# Minibinder variants against a bacterial DUF5615 domain-containing protein

Target sequence: MIRFLVDAHLPFRLVRLLRERGYDALHTSELPRGNATKDSEINALSLREKRVVVSKDADFIQSLILRGEPYKLLLVSTGNISNQVLEALFLEQLDVLCELLNTYRYVELGRAEIVAHL

Starting binder, 65 residues: MTKEERIEEMAIEFMKKQLYIIGGELINYDQYEYEIKTGELAHQSGLDDRTYNLLKKIFRIYLDQ

A model of the two together, with the target as the first chain:
């Protein structure tokens, strides 16, 4: 069963949507340091608890390739779209994203494309 | 080969192993490469040379270690 850790730059409602679908999901705002949580702490929690990191920050790609952290990455590369549009896209693609995350360590959700690797 | 050529080859080899889904359709690397390099789909999808340039940066760091 896939578990998630959603970056503070993404809406908390994504966590609610994941939980409604039965997934164990955390938002970084729920962590002890909240919005001050560093990427190194996110990566450590991801590895320790086997949580897919959901983030807009492409810097996680570098750490994934060079250091093998986080555990897995779902990169959101949709650009400047409303939270409502992002949430709808995420729900529309969620089954595909989860299927890919069973096999791949890196999945990218764009506006019109999905990429999987690693 | 030069170091730069090796970095470019590593980035391309990495991208050849990527799975691409566009418009709900699974597409191969050759079609993806064509669409990115011609610019038409990259403008529509937000997929430009960004991934390629990021991979070159990463592999340069890797080789410099």
């Amino acid at each position: 069963m896939i578990r998630f850790l959603v970056d503070a730059h993404l809406p908390f409602r994504l966590v609610r949507l994941l939980r409604e679908r039965g997934y164990d999901a955390l938002h970084t705002s729920e962590l002890p340091r909240g919005n001050a949580t560093k990427d190194s702490e996110i990566n450590a929690l991801s590895l320790r608890e086997k949580r897919v990191v959901v983030s807009k920050d492409a810097d996680f790609i570098q750490s994934l390739i060079l250091r093998g952290e986080p555990y897995k990455l779902l990169l959101v590369s949709t650009g400047n779209i409303s939270n409502q549009v992002l949430e709808a896209l995420f729900l529309e693609q969620l089954d595909v994203l989860c299927e890919l995350l069973n096999t791949y360590r890196y999945v990218e959700l764009g506006r019109a494309e999905i990429v999987a690797h690693l | 080969m030069t170091k730069e050529e090796r970095i470019e080859e590593m980035a391309i080899e990495f991208m050849k192993k990527q799975l691409y889904i566009i418009g709900g359709e699974l597409i191969n690397y050759d079609q993806y490469e064509y669409e990115i390099k011609t610019g038409e789909l990259a403008h529509q999808s937000g997929l430009d040379d960004r991934t390629y340039n990021l991979l070159k940066k990463i592999f340069r760091i890797y080789l410099d270690q």

The site on the DUF5615 protein had two main parts. The binder's first strand paired with a target strand running from Glu113 to His117, while its third helix lay against a largely hydrophobic helical patch formed by the target's Ile61, Gln62, Ile65 and Leu66.

All structures and binding outcomes here were computed, not measured. Each mutant was made from the working design, meaning the best sequence up to that point, and compared with it.

## Lys17Ala + Leu19Tyr + Leu47Phe + Ile61Met

In the starting binder, Lys17 touched target His117, Leu47 touched target Glu113, and Ile61 touched target Leu66. Binder Leu19 lay against target Tyr104 and Ala116, sharing a backbone hydrogen bond with the latter. The mutant's complex was predicted to be looser than the starting one. No reliable pose emerged, and the loss could not be assigned to any one change.

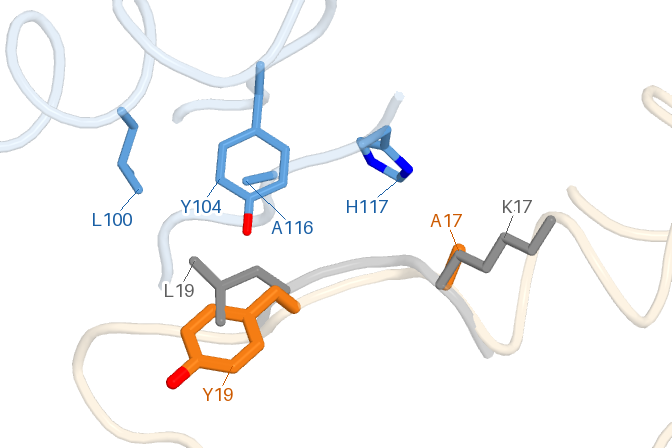
Leu19Tyr and Lys17Ala near target Leu100, Tyr104, Ala116 and His117, with old side chains gray, new ones orange and target residues blue. Each close-up shows one of several predicted models, with close polar atoms joined by dashes; the discussion ignores those that don't recur across predictions.

## Phe14Trp

Phe14, in the binder's first helix, nestled against target Ile65, His117 and Leu118 and made a backbone hydrogen bond to His117. Tryptophan here was a large setback for predicted binding. Its placement was uncertain, but the double ring may have been too big for the space where the target's helix and strand met.

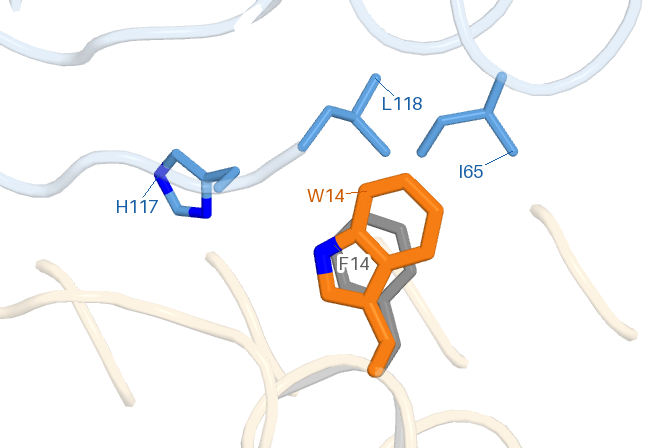
Phe14Trp beside target Ile65, His117 and Leu118.

## Phe14Leu + Tyr20Leu + Ile58Ser + Ile61Val

Along with Phe14, this mutant replaced binder Tyr20, which rested on target Val115, binder Ile58, which covered the helical patch, and binder Ile61, next to target Leu66. It was modelled as a much weaker binder than the working design and had no dependable pose. Every change removed nonpolar surface, a plausible cause, though their shares could not be separated.

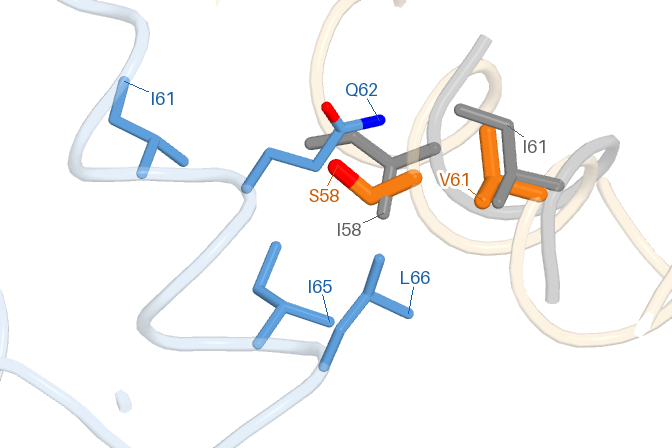
Binder changes Ile58Ser and Ile61Val with target Ile61, Gln62, Ile65 and Leu66.

## Lys17His + Gln18Tyr + Leu19Met + Ile21Trp

These changes fell in and just before the binder's pairing strand. Lys17 had touched target His117, Gln18 target Val115 and His117, and Leu19 target Tyr104 and Ala116. Binder Ile21 had met target Leu100 and paired its backbone with target Ile114. Predicted affinity went down sharply, and the new contacts could not be established. Bulky rings may have disturbed the strand pairing, but no change was isolated.

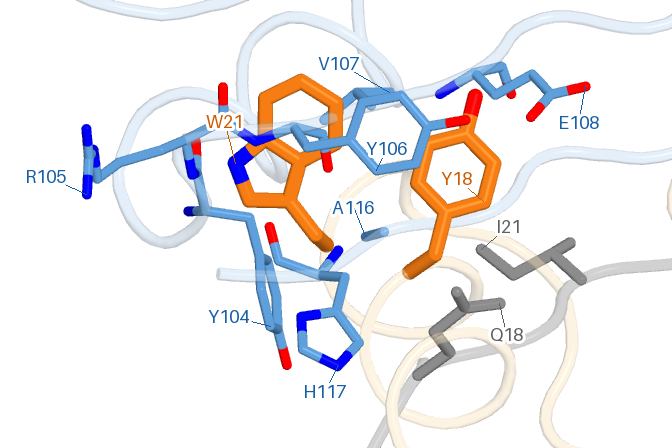
Gln18Tyr and Ile21Trp, laid onto the earlier design's pose, with target Tyr104 through Glu108, Ala116 and His117.

## Ile58Tyr

Ile58, in the binder's third helix, sat among target Ile61, Gln62, Ile65 and Leu66. With tyrosine there, the complex was expected to be far looser. No convincing arrangement was found, perhaps because a long ring with a polar tip could not fit between the helices.

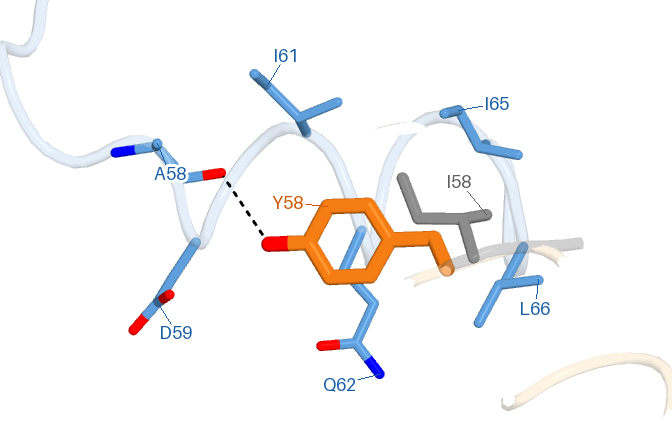
Binder change Ile58Tyr among target Ala58, Asp59, Ile61, Gln62, Ile65 and Leu66.

## Ile58Leu

Leucine offered the same helical patch a side chain matching binder Ile58 in size and hydrophobicity. It was a major setback for computed binding and left the pose unresolved. Shape therefore seemed to matter, since leucine branches one carbon farther from the backbone than isoleucine.

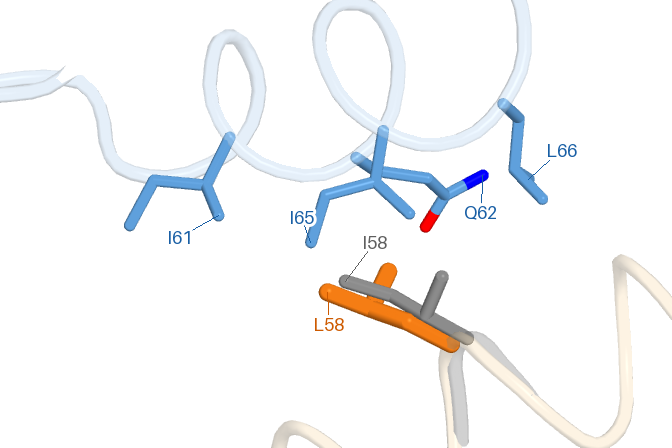
Ile58Leu, laid onto the earlier design's pose, with target Ile61, Gln62, Ile65 and Leu66.

## Ile58Ala

Alanine cut binder Ile58 back to a methyl group facing the helical patch. This mutant was predicted to be a far weaker binder and could not be placed reliably. Alanine probably left a gap. Taken with tyrosine and leucine, it suggested that the patch required both the volume and the shape of isoleucine.

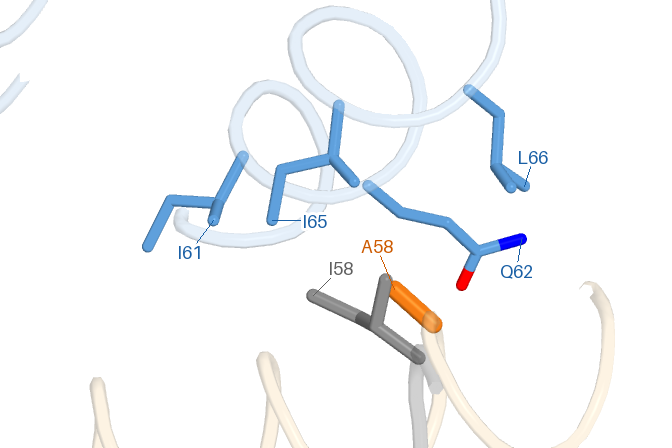
Ile58Ala facing target Ile61, Gln62, Ile65 and Leu66.

## Leu47Phe

Leu47, also in the binder's third helix, leaned on target Glu113. Under Leu47Phe alone, predicted affinity went up, and the change entered the working design. The ring lay against target Glu108 instead, where its broad face may have covered the nonpolar stem of the glutamate. The first mutant's loss thus probably arose from its other changes or from the combination.

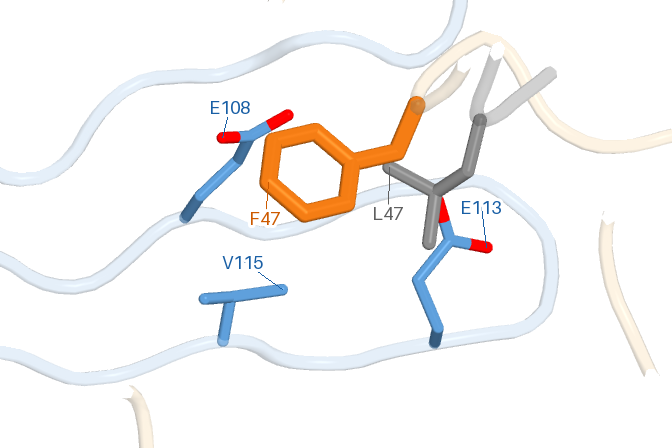
Leu47Phe near target Glu108, Glu113 and Val115.

## Gln18Ala

Gln18, in the loop before the binder's first strand, contacted target Val115 and His117. With alanine, the complex was computed to be much looser than that of the working design. No trustworthy pose remained. In this background, the longer side chain may have helped hold the loop against the target strand.

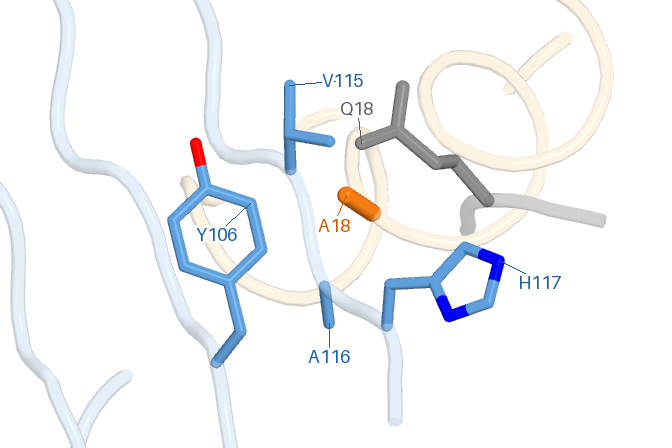
Gln18Ala, laid onto the earlier design's pose, with target Tyr106, Val115, Ala116 and His117.

## Asp48Tyr

Asp48, in the binder's third helix, had no lasting contact with the target. Tyrosine there was a large improvement for predicted binding and was carried forward. It made no steady contact either, but neighbouring binder Phe47 now reached target Glu113 as well. The effect was presumably indirect: the helix may have settled differently, or removing a negative charge may have eased repulsion from the target's glutamates.

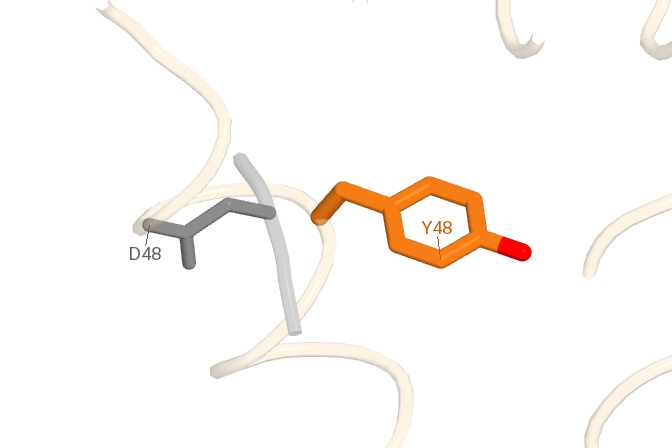
Asp48Tyr, with no target residue close enough to be drawn.

## Gln18Ala with Tyr48 present

Binder Gln18, the loop residue that had contacted target Val115 and His117, was shortened again in the updated working design. The mutant was modelled as a much weaker binder, again without a clear pose. Tyr48 apparently could not make up for the missing glutamine.

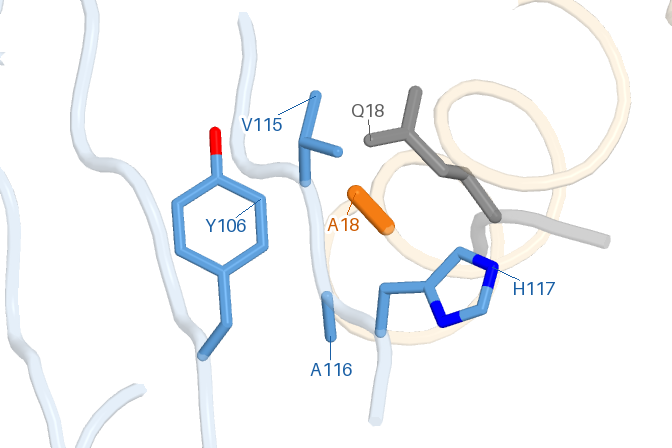
Gln18Ala, overlaid on the earlier design's pose, beside target Tyr106, Val115, Ala116 and His117.

## Phe14Leu

Binder Phe14, which bridged target Ile65, His117 and Leu118, was now changed to leucine on its own. Expected affinity fell steeply, and the binder's position became uncertain. Because the larger tryptophan had also fared badly, this spot seemed to suit a flat ring of phenylalanine's size.

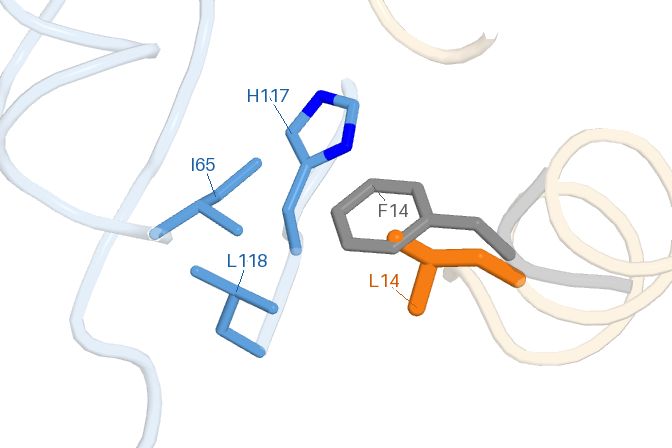
Phe14Leu beside target Ile65, His117 and Leu118.

## Ile27Leu

Ile27 lay in the binder's second strand and made no persistent contact with the target. The leucine mutant's complex was predicted to be about as tight as the working design's, and the change was not kept. Leucine also stayed out of the interface, which probably explained the neutral result.

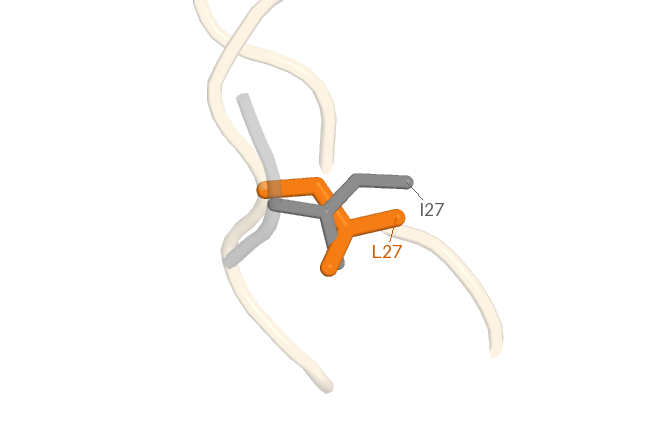
Ile27Leu, with no target residue near enough to be shown.

## Gln18Ala + Ile27Leu + Glu35Lys + Ser45Lys

Of these binder residues, only Gln18 consistently touched the target, at Val115 and His117. Ile27 lay in the binder's second strand, Glu35 in its second helix and Ser45 in its third. Together the changes were an improvement for modelled binding, and all four joined the working design.

Ala18 touched only target His117, and the other new residues made no steady contacts. Elsewhere, binder Gly23 gained a backbone hydrogen bond with target Ala112, and binder Gln44 a hydrogen bond to target Glu113. Target His117 lost its hydrogen bond with binder Phe14 and its contact with binder Lys17, and target Ala116 lost its packing with binder Leu19.

The grip seemed to shift toward the other end of the strand, perhaps making Gln18 dispensable. Added positive charge may also have suited the target's glutamates, but no single change could be credited.

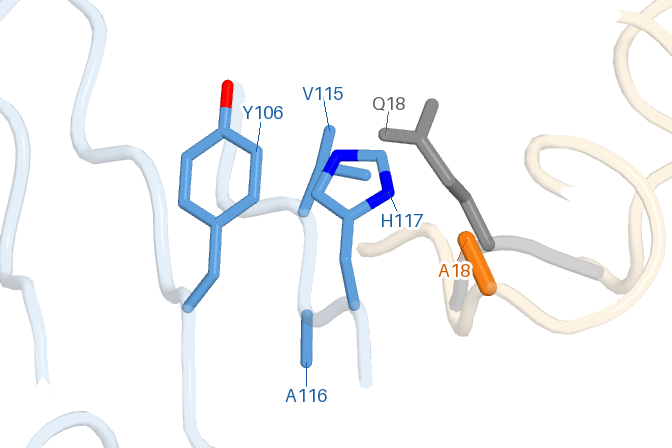
Gln18Ala with target Tyr106, Val115, Ala116 and His117.

## Gln44Tyr

Gln44, in the binder's third helix, hydrogen-bonded to target Glu113. Carrying tyrosine, the binder was predicted to be about as strong as the working design, which stayed unchanged. The ring rested against the same glutamate, so packing may have offset the lost hydrogen bond.

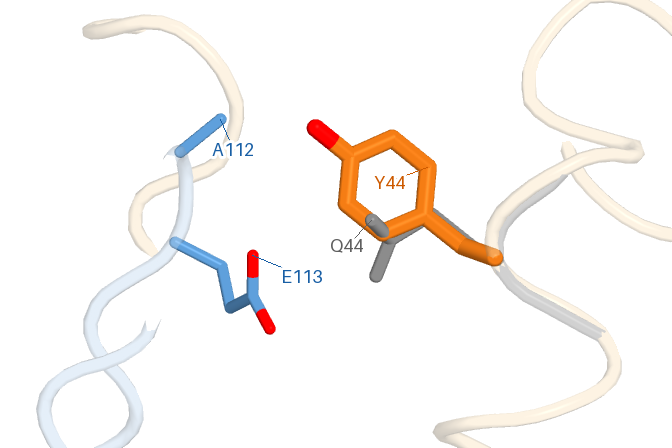
Gln44Tyr near target Ala112 and Glu113.

## Gly23Met

Gly23, in the loop after the binder's first strand, shared a backbone hydrogen bond with target Ala112. Under Gly23Met, computed affinity dropped sharply, and no reliable pose was obtained. The loop may have needed backbone angles most accessible to glycine, or lacked room for a long side chain.

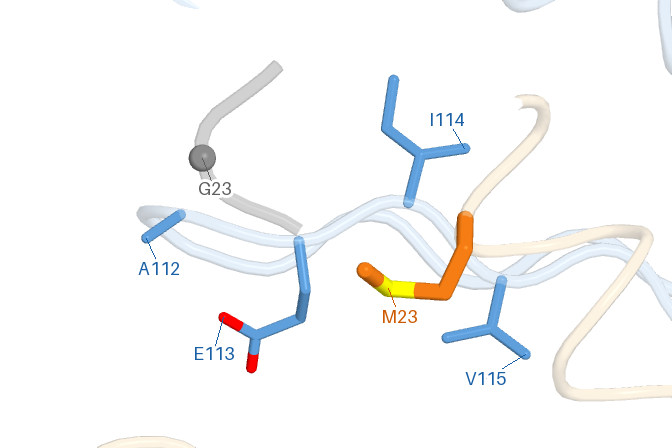
Gly23Met, laid onto the earlier design's pose, with target Ala112, Glu113, Ile114 and Val115.

## Final design and what the target favored

The best design carried Gln18Ala + Ile27Leu + Glu35Lys + Ser45Lys + Leu47Phe + Asp48Tyr and was predicted to bind far better than the start, with a confidently modelled interface.

Final sequence: MTKEERIEEMAIEFMKKALYIIGGELLNYDQYEYKIKTGELAHQKGFYDRTYNLLKKIFRIYLDQ

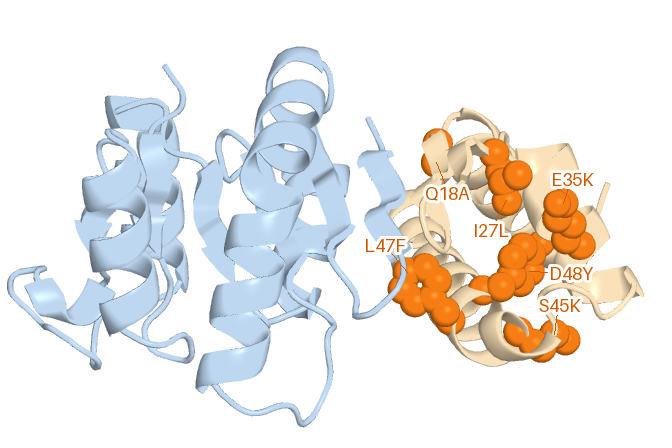
The final complex, with the target pale blue, the binder pale orange and side chains that differ from the start as orange spheres.

The predictions favored a binder that paired its backbone with the target strand, joining binder Leu19, Ile21 and Gly23 to target Ala116, Ile114 and Ala112, respectively. They also favored closely fitted hydrophobic side chains: binder Phe14 between the target's helix and strand, and binder Ile58 on the helical patch, flanked by the binder's Leu54, Ile61 and Tyr62.

Beside target Glu108 and Glu113, they preferred phenylalanine to leucine at binder position 47 and accepted glutamine or tyrosine at 44, while binder Arg50 formed a salt bridge with target Glu108. They also preferred tyrosine to aspartate at binder position 48, despite its lack of steady contact.

The predictions argued against resizing or reshaping the binder's Phe14 or Ile58, placing a long side chain at Gly23, or shortening Gln18 on its own. Alanine there was tolerated only alongside other changes.